Binder design against phage protein U

The target was phage protein U from Hyphomicrobiales, or possibly one domain of it.

Target sequence: MTLMAFGPVAFEVYPLNPQTTDRATEAGFVEKQVIGRRPPLEFVGDGPEEFNISARLFPAKFGGMSSLAVLDAIRASGVPHILIRGDGVPLGWFCLVQVREKSTYLDPAGVGQIIDVDVSMKRADAPGAQGYVAALMRLL

Starting minibinder sequence: NLSKEIVEEFEKLIKKLKKFFEKEQKYYEKSFGDEEGKSIAYYYRLAQKYFIKFLEEDLLKELKQ

Predicted structure:
């Protein structure tokens, strides 16, 4: 399972295949080795414009909001956030287009929920730094 | 002086984010309660730490220009 961060929200990304042949083919962030001599992370013109990710959200409180509520606020704001792989590699800036809740696992205490979601993102230009700081402060 | 105000707001943001990430690490350690929960908390801590590192190394430099 692959851990990722979209701005302040961390989540697990499911592989597209369930078993040993798993490969994230339409996750949009899964690039095989650089095609030819394409620079890393620099847009190549053929990098994915859209990412569709199946993910698991764990219970969290960011500014008093659950992870799902934070994602929905990010989607509604239209502000792009940075997508970072669990090893620290930034994959680029994305606007969140859709968050679709699939299933919910209630913990026995009923305090936290594990939520499986489908997330759609669109690659976007980096926001201005001052504006991005302000956007993060609004979520907190 | 405008850039100083913005940098101060950035530093306030970083402080709040660090508090959040520390709280989440404790949550996952407690919620799963074993070596699996500790592994998940460790992965989340790394991913969220890299977000702060990105902010401090990339965004802050832009703010100071």
């Amino acid at each position: 399972m692959t851990l990722m961060a979209f701005g302040p929200v961390a989540f697990e990304v499911y592989p597209l295949n369930p078993q040993t042949t798993d490969r994230a083919t339409e996750a949009g962030f899964v690039e095989k080795q650089v095609i030819g001599r394409r620079p890393p992370l620099e847009f190549v013109g053929d990098g994915p414009e859209e990412f569709n990710i199946s993910a698991r959200l764990f219970p969290a409180k960011f500014g008093g909001m659950s992870s799902l509520a934070v994602l929905d606020a990010i989607r509604a704001s239209g502000v792009p956030h940075i997508l970072i792989r669990g090893d620290g590699v930034p994959l680029g800036w994305f606007c969140l287009v859709q968050v679709r809740e699939k299933s919910t696992y209630l913990d026995p205490a009923g305090v936290g929920q594990i939520i499986d979601v489908d997330v759609s993102m669109k690659r976007a230009d980096a926001p201005g730094a001052q504006g991005y700081v302000a956007a993060l402060m609004r979520l907190l | 002086n405008l850039s100083k105000e913005i940098v101060e707001e950035f530093e306030k943001l970083i402080k709040k984010l660090k508090k959040f990430f520390e709280k989440e690490q404790k949550y996952y350690e407690k919620s799963f309660g074993d070596e699996e929960g500790k592994s998940i908390a460790y992965y989340y801590r790394l991913a969220q730490k890299y977000f702060i590192k990105f902010l401090e190394e990339d965004l802050l430099k832009e703010l100071k220009q």

Nothing was measured in the lab, so all structures are computed and every effect is a prediction.

The first variant changed the binder's Phe10 to Val, which was predicted to be neutral. In helix 1, the phenylalanine had only grazed the target's Val133, and the smaller valine settled against it. Binder Ile6 gained contact with target Ala129, while binder Phe20 and Leu59 lost target Phe62 and Tyr132, respectively. These shifts may have cancelled out, and the starting design remained the current lead.

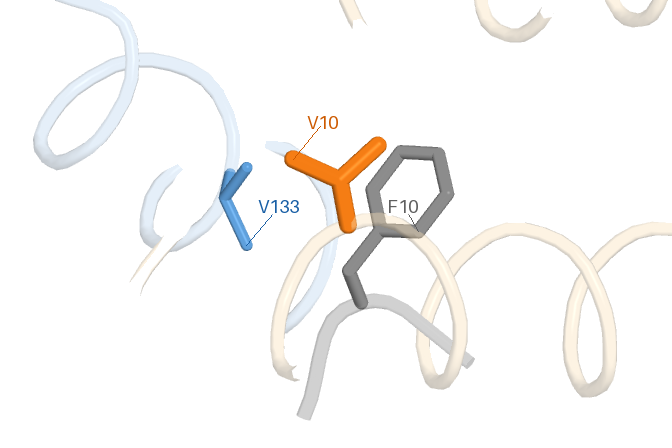
Binder Phe10 to Val beside target Val133, with the old side chain in gray, the new one in orange and target residues in blue. Here and below, any dashes link polar atoms that lie close in one sampled model; only those that persist from model to model count as bonds in the text.

With binder Leu13 to Met and Leu55 to Tyr together, computed binding went down sharply. Leu13 in helix 1 had rested on the target's Val133, Leu136 and Met137, and Leu55 in helix 2 on its Tyr132 and Leu136. The variant could not be docked reliably, leaving no new contacts to compare. A flexible methionine or a bulky tyrosine might fit this hydrophobic helix poorly, but the pair did not reveal which was responsible.

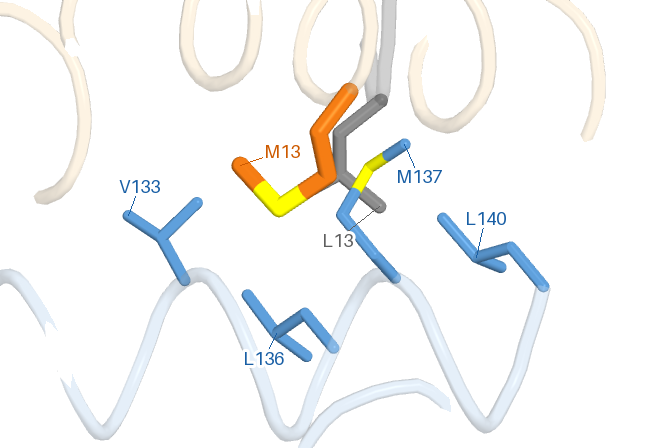
Binder Leu13 to Met near target Val133, Leu136, Met137 and Leu140.

Replacing binder Tyr44 with Ile was computed to be favorable. The tyrosine, in helix 2, had lain against the target's Leu3, Ala10 and Phe58, and isoleucine kept Ala10 and Phe58 while giving up Leu3. No added contact explained the gain, though a compact side chain without a hydroxyl may suit this nonpolar patch better. This variant became the current lead.

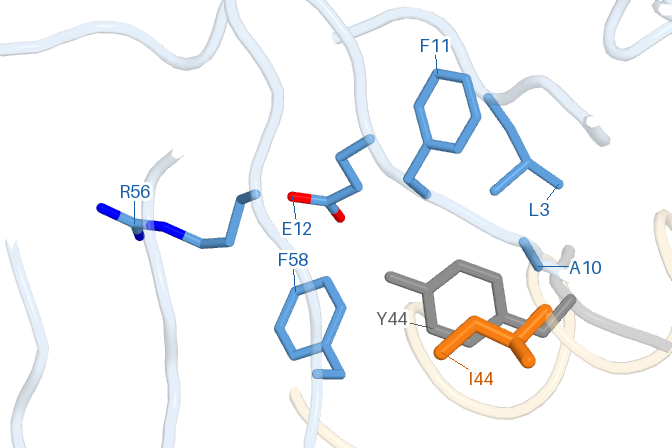
Binder Tyr44 to Ile near target Leu3, Ala10 and Phe58.

Binder Glu24 to Asn, combined with Asp58 to Glu, left computed binding about the same. In the current lead, Glu24 of helix 1 leaned on the target's Lys61 and hydrogen-bonded to the backbone of Lys61 and Phe62. The shorter asparagine kept the Lys61 bond, lost the Phe62 bond and rested on target Ala60. Neither acid at binder position 58 had a lasting target contact, and binder Ile44 lost target Ala10. Neither replacement was kept.

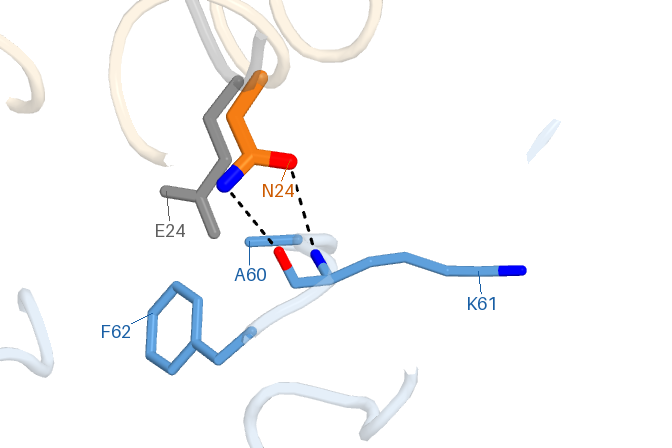
Binder Glu24 to Asn beside target Ala60, Lys61 and Phe62.

The pairing of binder Ala47 to Phe with Leu59 to Trp was predicted to destabilize the complex severely. Both sit in helix 2, where Ala47 had touched the target's Leu3 and Leu59 its Ala129 and Tyr132. No dependable binding arrangement emerged. Either large ring could have crowded the interface, and their effects could not be separated.

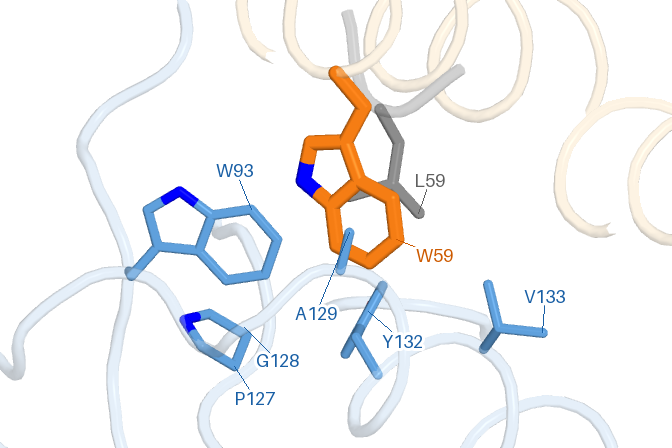
Binder Leu59 to Trp near target Trp93, Ala129, Tyr132 and Val133.

Changing binder Arg45 to Lys was predicted to be neutral. Neither side chain at this helix 2 position made sustained contact with the target, and the positive charge was preserved. Binder Tyr27 lost its contact with target Pro59 at no apparent cost. The current lead stayed as it was.

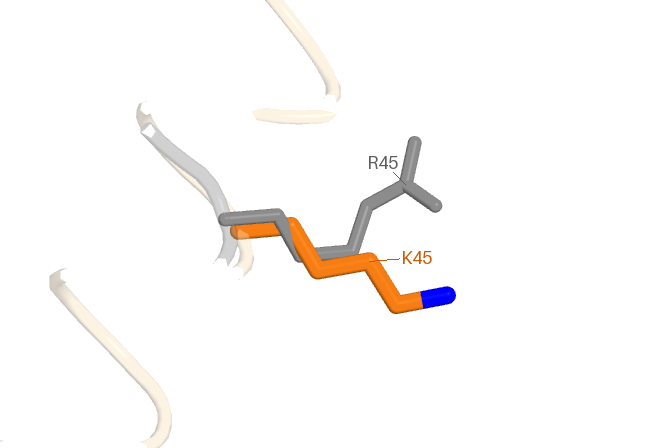
Binder Arg45 to Lys, with no target residue near enough to be drawn.

When binder Glu24 to Asn was made alone, the modelled interface deteriorated greatly. This time asparagine only rested on the target's Ala60, and the backbone hydrogen bonds to Lys61 and Phe62 were both gone. Binder Leu13, Phe51 and Phe54 also lost target Val133, Tyr132 and Pro90, respectively, although binder Phe10 gained Val133. The same replacement had been tolerated alongside Asp58 to Glu, when the Lys61 bond survived. Asparagine may therefore reach this loop less reliably than glutamate, but the contacts did not show why the two variants settled differently.

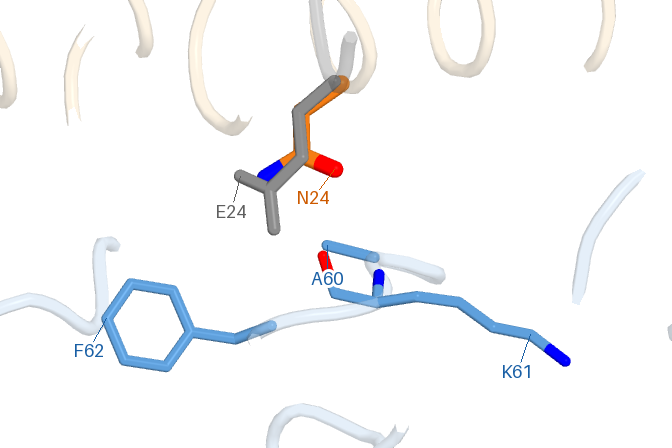
Binder Glu24 to Asn on its own, near target Ala60, Lys61 and Phe62.

Binder Leu46 to Ala was computed to be unfavorable. The leucine in helix 2 had only brushed the target's Gly86, and alanine made a similarly faint contact with Leu3. Elsewhere, binder Phe51 and Leu55 both lost target Tyr132 and binder Tyr27 lost Pro59, while binder Phe10 and Leu59 gained target Val133 and Trp93. The cost may have been indirect, with the smaller side chain altering how the helix was seated. Leu46 was retained.

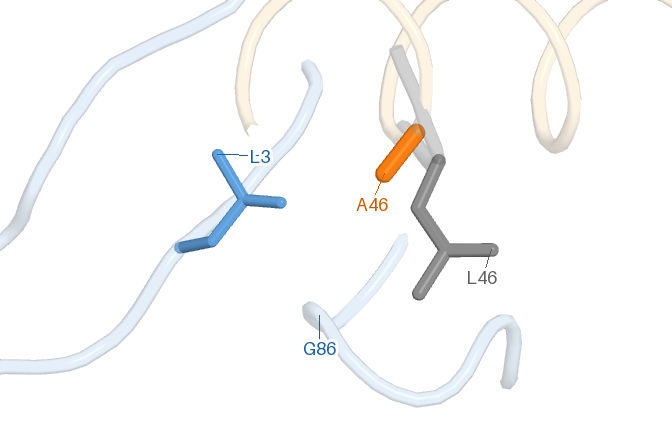
Binder Leu46 to Ala near target Leu3 and Gly86.

For binder Leu55 to Arg, computed binding went down steeply. Leucine had covered the target's Tyr132 and Leu136, and with arginine the binder had no trustworthy placement. Burying a long, charged side chain against these residues is probably costly. Together with the earlier variant containing Tyr55, this suggested a preference for a medium-sized nonpolar residue.

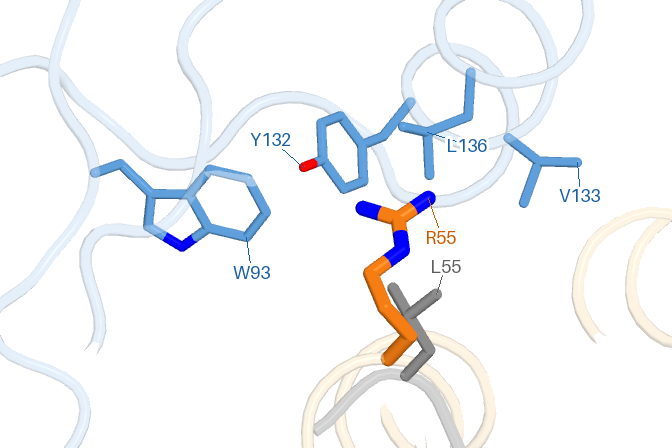
Binder Leu55 to Arg, laid onto the earlier design's pose, near target Trp93, Tyr132, Val133 and Leu136.

The replacement of binder Ala47 with Leu was predicted to be beneficial. Alanine had reached only the target's Leu3, whereas leucine also met Met4, Ala5 and Ala10 on the target's strands. Binder Ile40 gained target Met1, and binder Phe51 lost Tyr132. Leucine probably filled a hydrophobic space that alanine had left open. Phenylalanine might have been too large for it, though that was tested only together with Trp59. The variant, carrying Ile44 and Leu47, became the current lead.

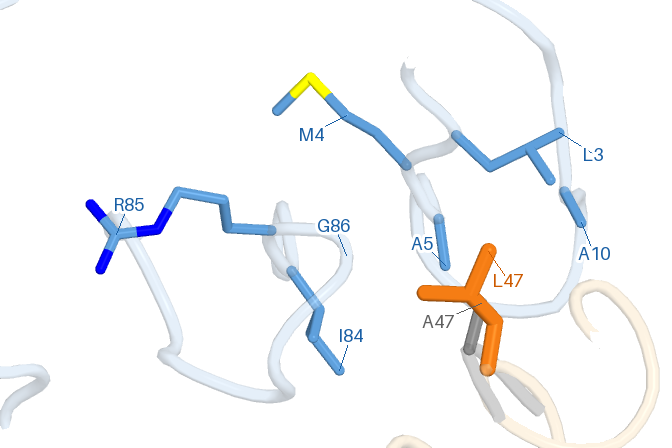
Binder Ala47 to Leu among target Leu3, Met4, Ala5 and Ala10.

The modelled interface deteriorated with binder Phe21 to Gln. From helix 1, the ring had packed against the target's Pro8 and Phe62, while glutamine held no persistent contact. New contacts from binder Leu47 to target Gly86 and from binder Phe51 to Tyr132 did not make up for this. Proline and phenylalanine offer good surfaces for an aromatic ring, which a polar amide probably could not exploit. Phe21 stayed.

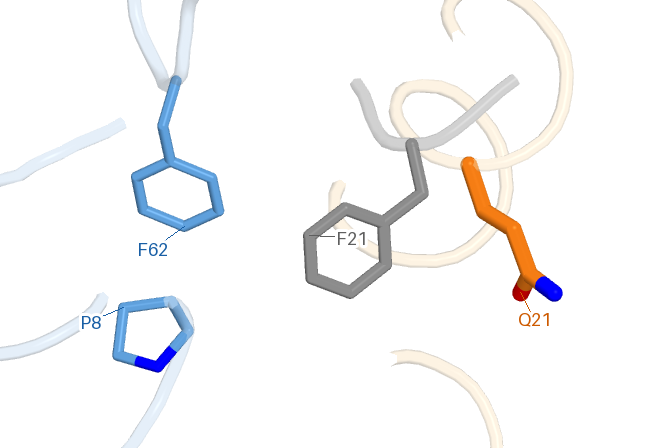
Binder Phe21 to Gln beside target Pro8 and Phe62.

Binder Asp58 to Tyr made no appreciable difference to computed binding. Aspartate had no stable partner on the target, while tyrosine reached from helix 2 to the target's Trp93. This aromatic contact may have been too peripheral to matter, and the replacement was not carried forward.

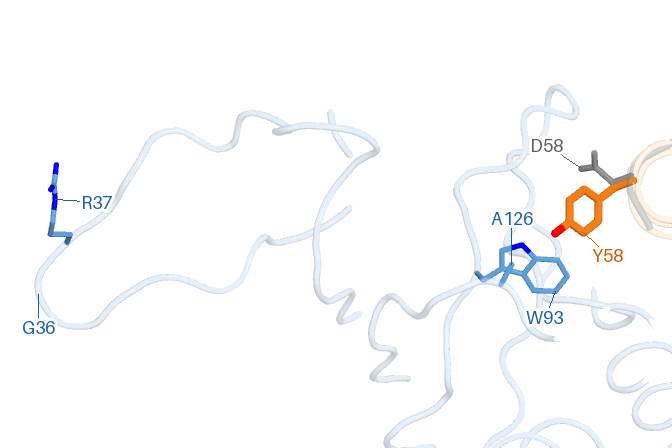
Binder Asp58 to Tyr near target Arg37, Trp93 and Ala126.

Exchanging binder Asp34 for Leu was predicted to be neutral. In the loop between the binder's helices, aspartate had just skimmed the target's Ala109, and leucine found no regular partner. Binder Tyr28 and Phe32 picked up target Phe58 with no net benefit. The hydrophobic side chain apparently had nothing to bury against, and the current lead was unchanged.

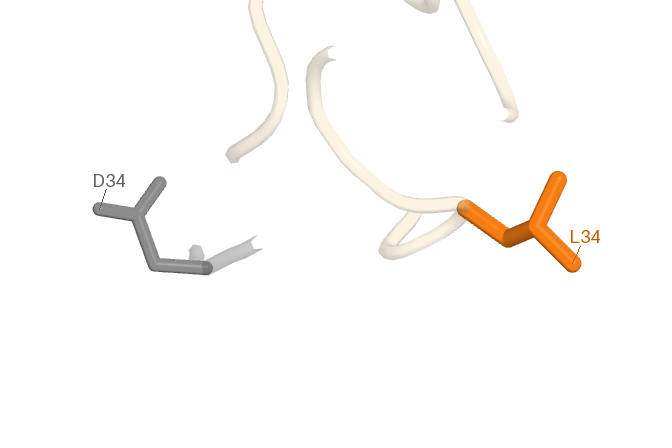
Binder Asp34 to Leu, with the old binder laid onto the new pose and no target residue close enough to be drawn.

Binder Phe10 to Val, now made in the design carrying Ile44 and Leu47, was predicted to be deleterious. Valine again turned a glancing contact with the target's Val133 into a firmer one. Binder Tyr28 gained target Phe58, but binder Leu63 lost Gln130. Since the replacement had been neutral in the starting design, its effect seemed to depend on the surrounding sequence, and the local contact did not explain the difference. Phe10 was kept.

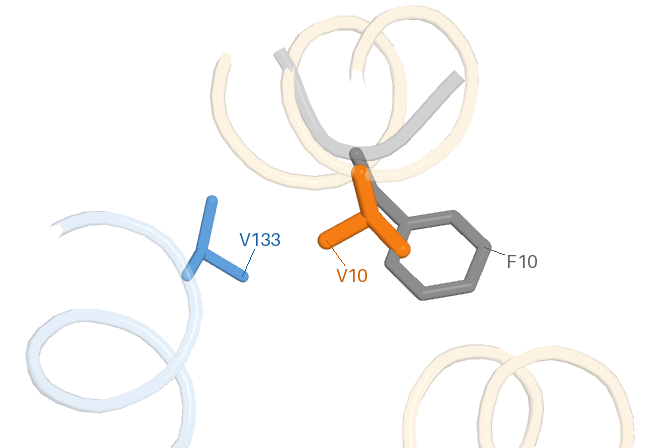
Binder Phe10 to Val in the design carrying Ile44 and Leu47, beside target Val133.

Binder Leu55 to Glu together with Glu62 to Arg was computed to be strongly unfavorable. Leu55 had contacted the target's Tyr132 and Leu136, and Glu62, near the end of helix 2, its Ala129. The variant gave no convincing bound structure. A charge at position 55 was a plausible cause, given the result with arginine there, but the charge reversal at position 62 could also have contributed.

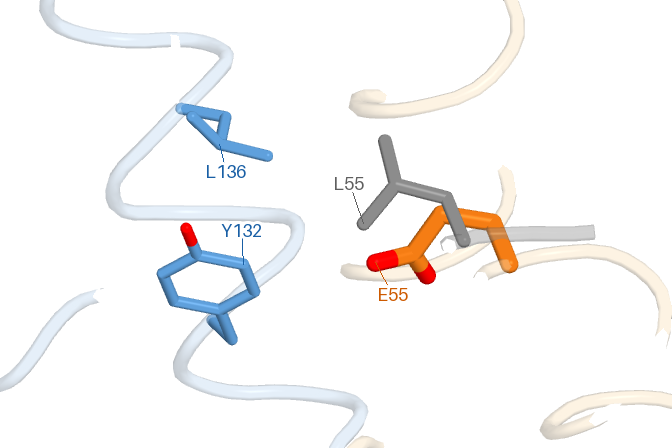
Binder Leu55 to Glu, laid onto the earlier design's pose, beside target Tyr132 and Leu136.

With binder Leu47 to Ile, computed binding held about level. Isoleucine kept the target's Met4 and Ala5 and traded Leu3 and Ala10 for Ile84 and Gly86. The two isomers seemed to fill the same hollow in different ways, suggesting that nonpolar volume mattered more than branching. The current lead kept Leu47.

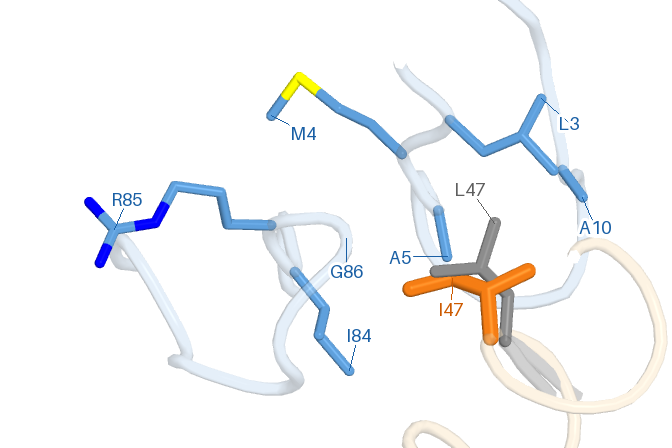
Binder Leu47 to Ile among target Leu3, Met4, Ala5, Ala10, Ile84 and Gly86.

Binder Glu9 to Gln was predicted to have no real effect. Both side chains, in helix 1, lay at the fringe of the interface in faint contact with the target's Val133 and Met137. The negative charge appeared unimportant there, and the replacement was not adopted.

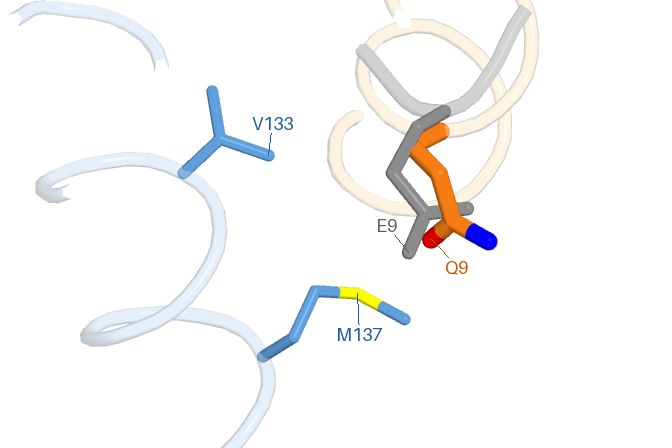
Binder Glu9 to Gln near target Val133 and Met137.

Binder Phe20 to Ile combined with Leu59 to Ile was predicted to stabilize the complex. In helix 1, Ile20 kept the phenylalanine's contact with the target's Phe62 and gave up Gly63. In helix 2, Ile59 retained target Ala129 and Tyr132 and added Trp93. Binder Glu62 also gained a hydrogen bond to the backbone of target Ala129. A closer fit at the end of helix 2 may have helped, but neither replacement was tested alone, so the credit belonged to the pair. Both were carried forward.

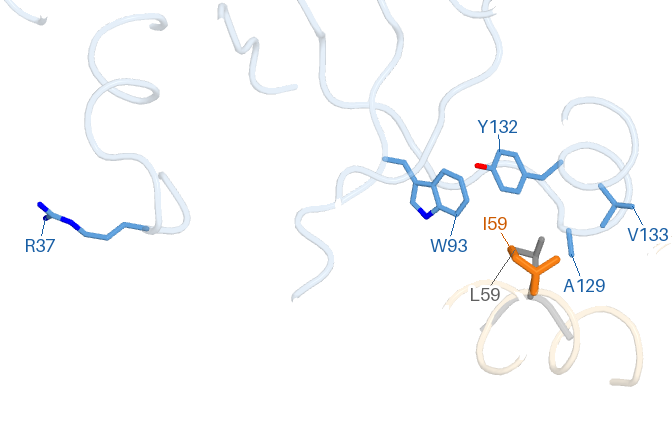
Binder Leu59 to Ile near target Trp93, Ala129, Tyr132 and Val133.

The best design overall carried Phe20 to Ile, Tyr44 to Ile, Ala47 to Leu and Leu59 to Ile. Its interface was modelled with confidence, and its predicted binding was far better than that of the starting design.

Final sequence: NLSKEIVEEFEKLIKKLKKIFEKEQKYYEKSFGDEEGKSIAYYIRLLQKYFIKFLEEDILKELKQ

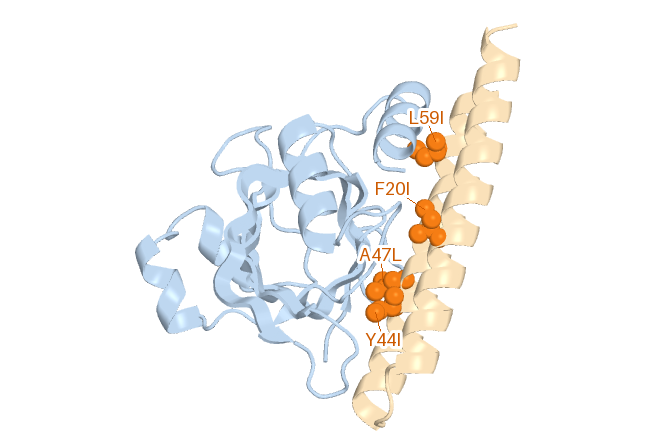
The whole final complex, with the target in pale blue, the binder in pale orange and the side chains that differ from the start as orange spheres.

Overall, the predictions favored a largely hydrophobic face built from medium-sized aliphatic side chains and a few well-placed rings. On binder helix 2, they favored Ile44 against the target's Ala10 and Phe58, leucine or isoleucine at position 47 beside target Met4 and Ala5, and Leu55 against target Tyr132 and Leu136. Binder Ile59, beside target Trp93, was favored in combination with Ile20. Binder Phe51 and Phe54 covered the target surface around Ile82, but were never replaced, so their preferences remained untested. On helix 1, the models favored keeping Phe21 against target Pro8 and Phe62, and Glu24 as the safer choice beside the target loop at Ala60 to Phe62. Binder Leu13 stayed on target Val133, Leu136 and Met137 in the best design.

The predictions argued against arginine and probably other charges at binder position 55, glutamine at 21, and shrinking Leu46 or, in the improved design, Phe10. Variants that put larger rings at 47, 55 or 59 were all computed to bind much worse, though each carried another replacement as well. The replacements tried at the peripheral binder positions 9, 34, 45 and 58 offered no predicted gain.